# Shaping a minibinder against a putative DNA glycosylase

The target is a putative 3-methyladenine DNA glycosylase from Deinococcales, and the sequence used may represent one domain of it. Its site comprises a strand near the C-terminus, an arginine-rich loop, and a helical patch with its neighbouring residues.

Target sequence: MTSAPPLPAAFFDRDPVLVARELLGAALVHTLPGGEVLSGRVVETEAYDCPRDPACTAGRFHAARSAEMATAPGRWLFWATHGHPLLQVSCRAPGVAASVLIRALEPLSGKDQMLTHRPVVRERDLTNGPAKLVYALGLRPGEVARTPVDGPALHLLAAGGPLPDAEVTVTARVGVRAGRALPWRFLVTGNPWVSPGVPSMDLAGPGDGGPKVNVR

The binder has 68 residues, arranged as two helices and three strands.

Starting binder sequence: MYEELLQEFKPIVEELKKSPGFKDADVDIWVRKKDNKIIFKVIDSFGIEDYYSADDILEMYEEYKKKQ

A model of the two together, with the target as the first chain:
């Protein structure tokens, strides 16, 4: 069970689109303060590269997000969406706003502990979304944000090389207001742990078809 | 026709709202005009918003029933 060393900061000093693609299959490993190890295989990522991404100049949060992303490469970032922390890793040289979002994991270890953090009926709903995996892993933004990606408490272990193209599906991103056609979402083809998210370009606003039923 | 179908899912969702992860959930159900599929917008116990198919909801329901 000895593993390769964690992915170093230098791995992330590159084009976030390449990093997002190459992170598929890597293991995200979180060691809790009590020593228990929670881990999952990365099965879905998104790239953000503000120099060429209209999403970085759209919306009211773009300046703050760009500033946070423009740090040294290989730093953990948390960006809140609707009050939920989303885990990212910074890319490119300092001063360049770029990152990769980890959107979904296939659990590898610690599922029982993850269920205590995030009780769910269907097991794959533990980590099949970017906010879900943060809660399941017990990640605390105040302790993790801006720390090195190769730290002892939270790190990524390399896959044995990039997945073959046949195993990777490339789509547009989920939840973006601009740059909606950019093919910067990467997922392991057919993997059941991929999120149920729908790329923003594929959302047909309902056009208010039939009536809605609410169950509060 | 699809109003009847939506009403059939209401008690299923109400039962799911007793389960872990769905307590206090806010669920909107409608038929998407584009393809006549039933869509479930769920804001779960953690406040996380996701969109589910009827198959997802039925699978969750069956998993919950097995644990009863």
């Amino acid at each position: 069970m000895t593993s390769a060393p964690p992915l170093p900061a230098a791995f992330f000093d590159r084009d976030p689109v390449l990093v997002a693609r190459e992170l598929l299959g890597a293991a995200l490993v979180h060691t809790l303060p009590g020593g228990e190890v929670l881990s999952g295989r990365v099965v879905e990522t998104e790239a953000y590269d503000c120099p060429r991404d209209p999403a970085c100049t759209a919306g009211r949060f773009h300046a703050a997000r760009s500033a946070e992303m423009a740090t040294a490469p290989g730093r953990w970032l948390f960006w809140a969406t609707h009050g939920h922390p989303l885990l990212q890793v910074s890319c490119r040289a300092p001063g360049v706003a770029a990152s990769v979002l980890i959107r979904a994991l296939e659990p590898l270890s610690g599922k029982d502990q993850m269920l205590t953090h995030r009780p769910v009926v269907r097991e794959r709903d533990l980590t099949n979304g970017p906010a879900k995996l943060v809660y399941a892993l017990g990640l605390r933004p105040g302790e993790v944000a801006r720390t090195p990606v190769d730290g002892p408490a939270l790190h990524l272990l390399a896959a044995g090389g990039p997945l073959p193209d046949a195993e990777v599906t490339v789509t547009a991103r989920v939840g973006v207001r601009a740059g909606r056609a950019l093919p910067w979402r990467f997922l392991v083809t057919g993997n059941p742990w991929v999120s149920p998210g729908v790329p923003s370009m594929d959302l047909a606003g309902p056009g208010d078809g039939g009536p809605k039923v609410n169950v509060r | 026709m699809y109003e009847e179908l939506l009403q059939e899912f209401k008690p299923i969702v109400e039962e799911l709202k007793k389960s872990p992860g769905f307590k206090d959930a806010d669920v909107d159900i409608w038929v998407r005009k584009k393809d006549n599929k039933i869509i479930f917008k769920v804001i779960d116990s953690f406040g996380i918003e996701d969109y589910y198919s009827a198959d997802d909801i039925l699978e969750m329901y069956e998993e919950y029933k097995k644990k009863q």

All structures here are computed, and each effect on binding reflects a prediction model's judgement of the interface rather than a measurement. Every mutant is built on the current lead, the best design up to that point, and compared with it.

## 1. Gly21 to Ala and Ser45 to Glu

Both swaps lie in binder loops. Gly21 shares a backbone hydrogen bond with target Pro119, while Ser45 has no lasting partner. The mutant is predicted to bind better and becomes the current lead. Ala21 rests against target Pro119 and Val120, and binder Phe22 and Met60 reach target Val121. Since Glu45 makes no steady contact, added nonpolar packing is the likelier explanation, although neither swap is tested alone.

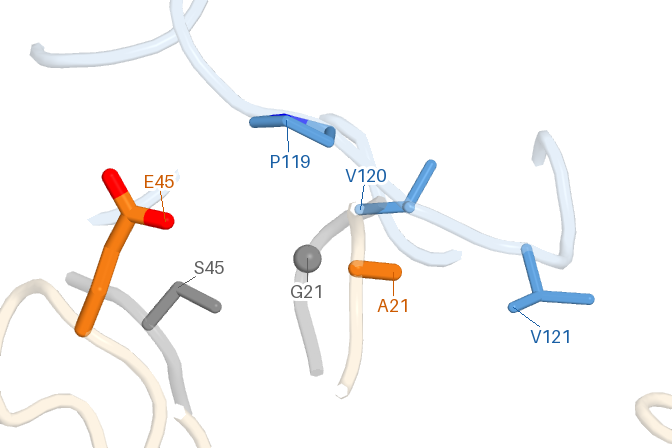
Gly21 to Ala and Ser45 to Glu, with old side chains in gray, new ones in orange, and target Pro119, Val120 and Val121 in blue. Dashes in these pictures mark polar contacts in a single prediction; the description keeps to bonds found in a majority of the models.

## 2. Ala21 to Thr

Threonine replaces the alanine lying against target Pro119 and Val120. By the score, the result is far inferior, and the lead stands. Thr21 hydrogen-bonds to the backbone of target Val121, but the alanine's packing disappears, as does that of binder Phe22. A polar, branched side chain probably fits this nonpolar spot poorly.

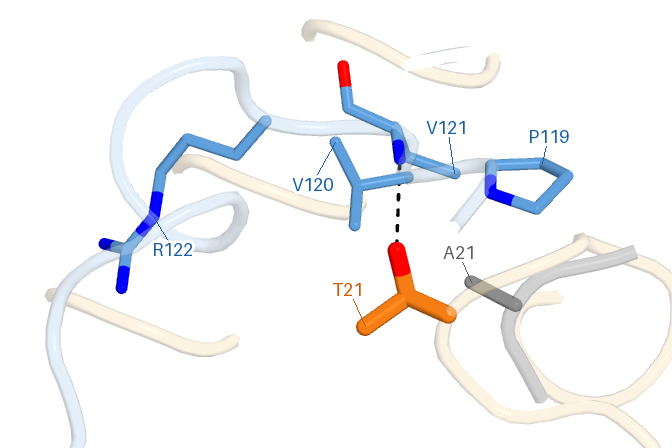
Ala21 to Thr, beside target Pro119 through Arg122.

## 3. Lys17 to Gln and Glu59 to Asp

Lys17, in the binder's first helix, lies against target Val215 and Arg216. Glu59, in the second, forms salt bridges with target Arg122 and Arg124. Together the swaps are predicted to destabilize the complex greatly and are dropped. Gln17 trades packing for a hydrogen bond to the Val215 backbone, while Asp59 bridges only to Arg122. Shorter reach may matter at either position.

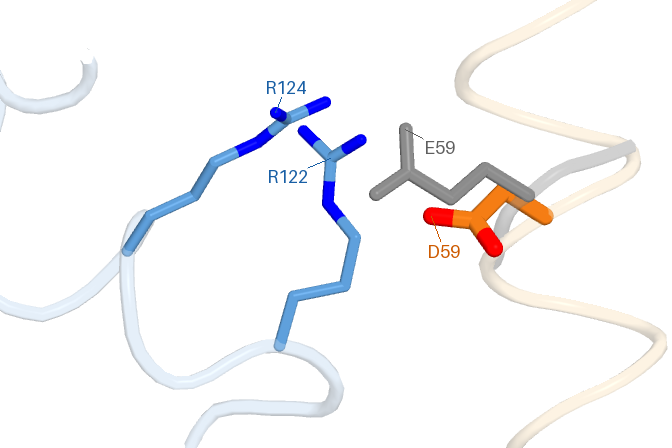
Glu59 to Asp, with target Arg122 and Arg124.

## 4. Ser19 to Ala and Trp30 to Tyr

The binder's loop residue Ser19 only grazes target Val121, and Trp30, on its first strand, contacts target Ala204 and Lys212. This mutant is less likely to bind, by the model, and is set aside. Ala19 remains peripheral, while Tyr30 meets target Asp208 and Lys212. The smaller ring may cover the surface less well, though its effect is not isolated.

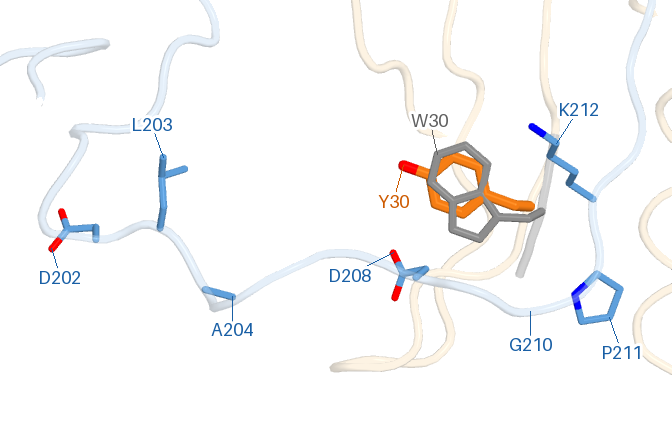
Trp30 to Tyr, among target residues including Ala204, Asp208 and Lys212.

## 5. Phe46 to Ala and Asp50 to Glu

Phe46 projects from a binder loop onto target Arg118 and Tyr135, and Asp50, on the third strand, pairs with the positive charge of target Lys132. The combination is predicted to be severely damaging, so the lead is unchanged. Ala46 offers only a backbone hydrogen bond to target His84, and Glu50 touches Lys132 without a salt bridge. Lost ring packing, altered charge geometry or both could be responsible.

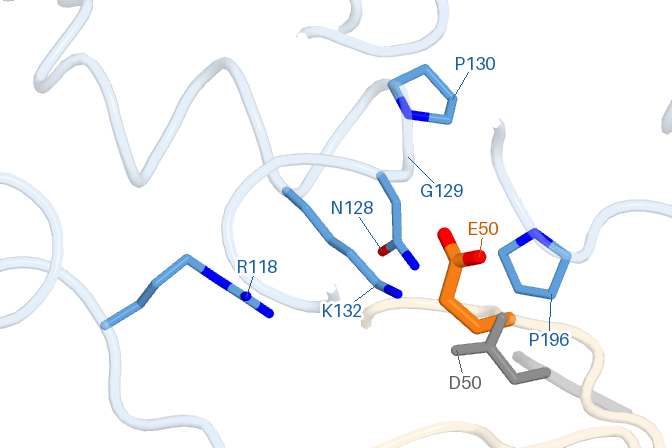
Asp50 to Glu, with target residues including Arg118, Lys132 and Pro196.

## 6. Lys10 to Trp, Ile29 to Gln and Trp30 to Lys

Binder Lys10 leans from the first helix onto target Val213, whose backbone pairs with binder Ile29. The adjacent Trp30 contacts target Ala204 and Lys212. Predicted binding is much worse, and the mutant is discarded. The binder shifts position, leaving Trp10 without a stable partner and Gln29 and Lys30 scarcely in contact. Disrupted strand pairing is a plausible cause, but no single swap can be blamed.

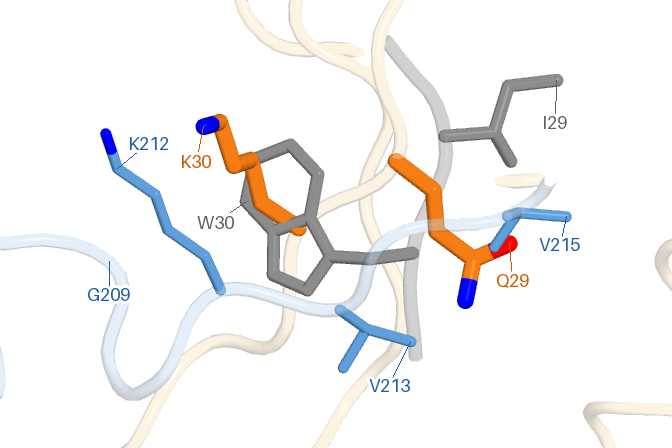
Trp30 to Lys and Ile29 to Gln, with the old binder superimposed on the new pose near target Gly209, Lys212, Val213 and Val215.

## 7. Ala21 to Gly and Trp30 to Tyr

These swaps remove the binder methyl group facing target Pro119 and Val120 and shrink the ring facing target Ala204 and Lys212. The mutant is far inferior by the score and is not kept. Both new residues merely brush the target, and binder Phe22 leaves target Val121. The penalty exceeds that of mutant 4, which also carries Tyr30, suggesting that Ala21 contributes.

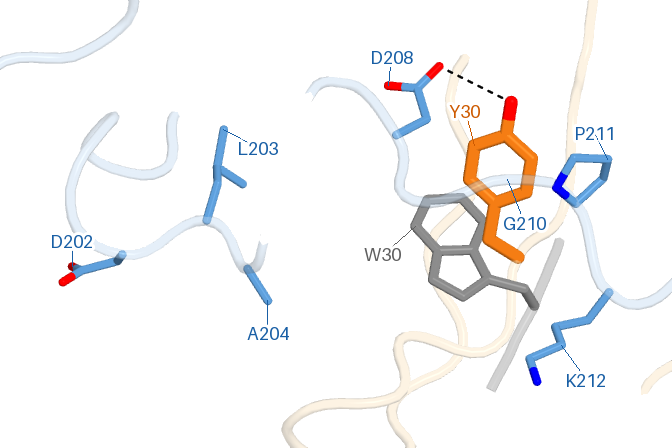
Trp30 to Tyr, near target residues including Ala204, Pro211 and Lys212.

## 8. Glu4 to Lys, Asp44 to Thr and Ile48 to Glu

In the binder, Glu4 of the first helix has no steady contact, Asp44 of the second strand bridges to target Arg118, and Ile48 of the third lies on target Ala131, Lys132 and Tyr135. The set is predicted to be advantageous, and all three swaps enter the current lead.

Thr44 gives up the salt bridge. Glu48 contacts target Pro130 and Ala131 and hydrogen-bonds to the latter's backbone, while binder Phe46 spreads onto target His84, Ala131 and Lys132. A carboxylate often suits the exposed amides at the start of a helix, which may help here, but the credit cannot be divided.

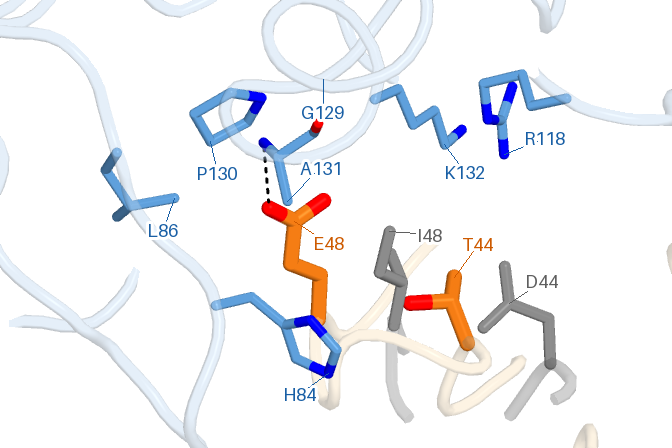
Ile48 to Glu and Asp44 to Thr, with target residues including Arg118, Pro130, Ala131 and Lys132.

## 9. Leu6 to Ile, Ala21 to Val and Glu63 to Trp

The binder's helical residues Leu6 and Glu63 touch target Val213 and Val121, respectively, and its Ala21 touches target Val120. This mutant is predicted to bind worse and goes no further. Ile6 retains Val213, Val21 meets target Pro119 and Val120, and Trp63 extends across target Val121 to Glu123. Binder Tyr52 loses a hydrogen bond to target Asp125, but the contacts give no clear explanation.

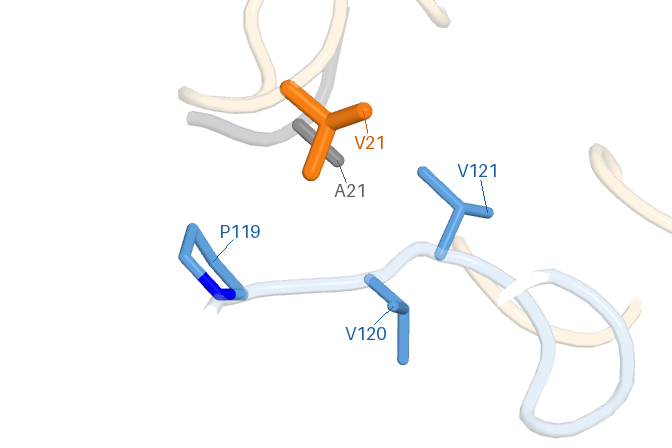
Ala21 to Val, beside target Pro119, Val120 and Val121.

## 10. Asp50 to Val

Binder Asp50 forms a salt bridge with target Lys132 and sits against target Pro196. Swapping it alone is predicted to destabilize the complex markedly, so aspartate stays. Val50 still touches Lys132 but cannot complement its charge, and binder Tyr51 loses its backbone hydrogen bond with Pro196. Taken with mutant 5, this suggests a need for a precisely placed negative charge.

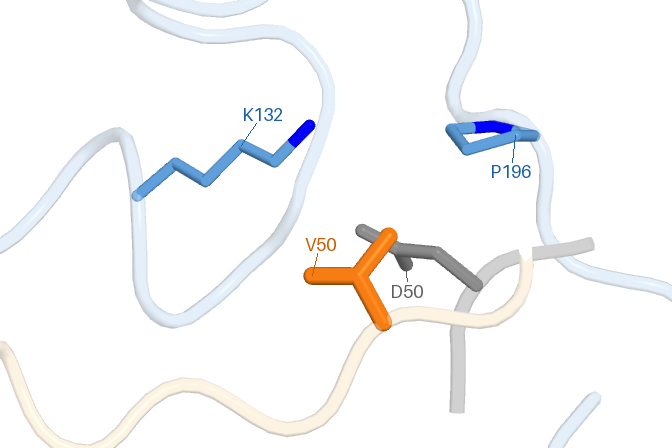
Asp50 to Val, with target Lys132 and Pro196.

## 11. Pro11 to Gly

Pro11 sits within the binder's first helix and has no persistent contact with the target. The mutant is superior by the score and takes over as the current lead. Gly11 is equally uninvolved, although binder Met60 regains target Val121. Removing proline may relax the helix, but the local contacts do not explain the gain.

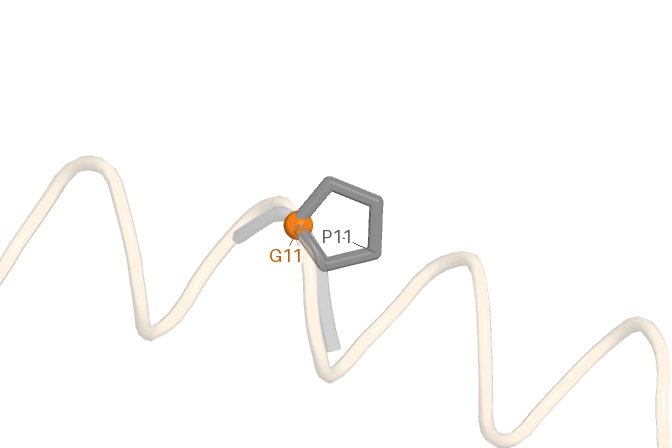
Pro11 to Gly, with no target residue close enough to be drawn.

## 12. Leu16 to Tyr, Gly47 to Leu and Glu63 to Asp

From the binder's helices, Leu16 skims target Val121 and Glu63 rests on it. Gly47, in the third strand, lightly touches target His82. The model finds this mutant far less likely to bind, and the lead is retained. The binder cannot be placed with confidence, so its new contacts are unknown. Crowding by the larger side chains is only a conjecture.

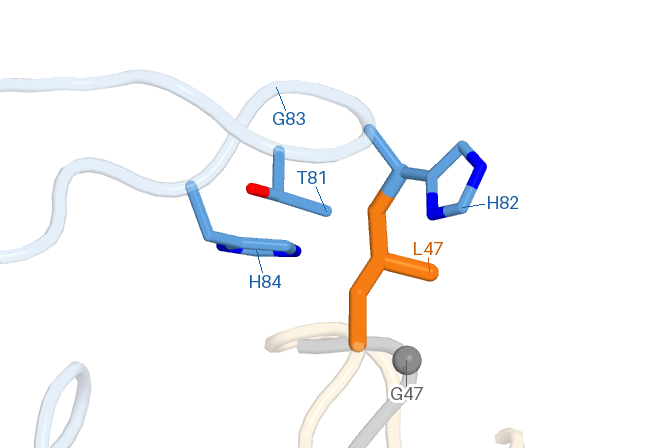
Gly47 to Leu, with target Thr81 through His84.

## 13. Asp28 to Asn

Asp28, on the binder's first strand, contacts target Lys212 and hydrogen-bonds to target Asn214. The swap is predicted to be tolerated, with essentially no change, and the lead keeps aspartate. Asn28 preserves the bond to Asn214, implying that hydrogen bonding matters more here than charge.

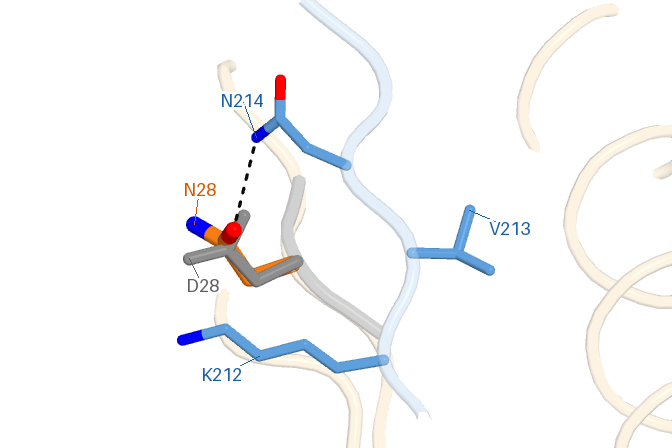
Asp28 to Asn, alongside target Lys212, Val213 and Asn214.

## 14. Ala21 to Gly, Phe46 to Asp and Glu48 to Phe

Binder Ala21 meets target Pro119 and Val120. Binder Phe46 covers target His84, Ala131, Lys132 and Tyr135, and the nearby Glu48 touches target Pro130. The swaps are predicted to be highly damaging and are not adopted. Gly21 disengages, Asp46 holds only His84, and Phe48 lies on target His84, Leu86 and Ala131. A salt bridge that the lead makes between binder Glu45 and target Arg118 also breaks. The relocated ring apparently cannot offset these combined losses.

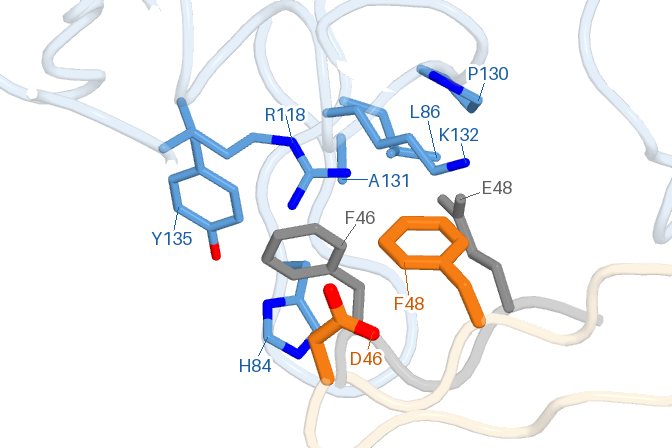
Phe46 to Asp and Glu48 to Phe, with target residues including His84, Leu86, Ala131 and Tyr135.

## 15. Phe46 to Gln and Tyr64 to Phe

Binder Phe46 spans target His84 and the helical patch, whereas Tyr64, in the second helix, hardly reaches target Val121. The mutant is predicted to bind far worse, leaving the lead in place. Gln46 retains only target Tyr135, binder Glu45 again loses its salt bridge, and Phe64 stays marginal. Losing the ring at position 46 is the likelier cause, though it is not isolated.

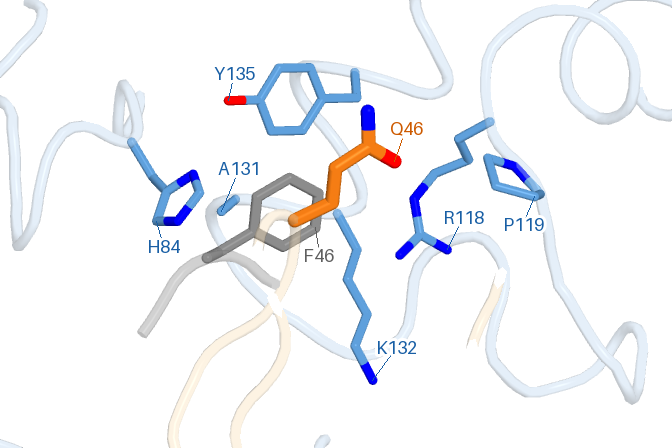
Phe46 to Gln, with target residues including His84, Ala131, Lys132 and Tyr135.

## The resulting design and what the predictions favor

The best design overall is mutant 11, which is predicted to bind far better than the start and has a confidently modelled interface. It carries Glu4 to Lys, Pro11 to Gly, Gly21 to Ala, Asp44 to Thr, Ser45 to Glu and Ile48 to Glu.

Final binder sequence: MYEKLLQEFKGIVEELKKSPAFKDADVDIWVRKKDNKIIFKVITEFGEEDYYSADDILEMYEEYKKKQ

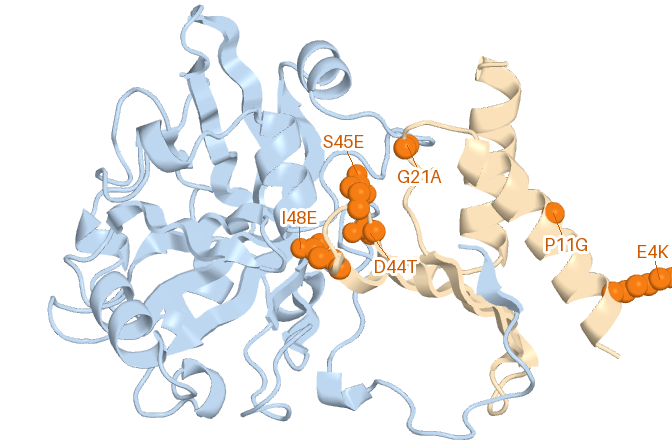
The whole final complex, with the target in pale blue, the binder in pale orange, and side chains that differ from the start as orange spheres.

Along the target's C-terminal strand, the predictions favor backbone pairing through binder Val27 and Ile29, supported by packing from Trp30 and the first helix. Position 28 accepts either Asp or Asn as a hydrogen-bond partner. Away from the interface, glycine is preferred to proline at position 11.

At the arginine-rich loop, they favor a small nonpolar alanine at binder position 21, with acidic Glu45, Asp56 and Glu59 facing the target's arginines. At the helical patch, they favor binder Asp50 against target Lys132. Phenylalanine at binder position 46 and glutamate at 48 also appear suitable, though that evidence comes from combined swaps.

The clearest changes to avoid are threonine at binder position 21 and valine at 50. With less certainty, the predictions also disfavor removing the Phe46 ring, replacing Trp30, shortening Lys17 and Glu59 together, or disturbing the paired strand.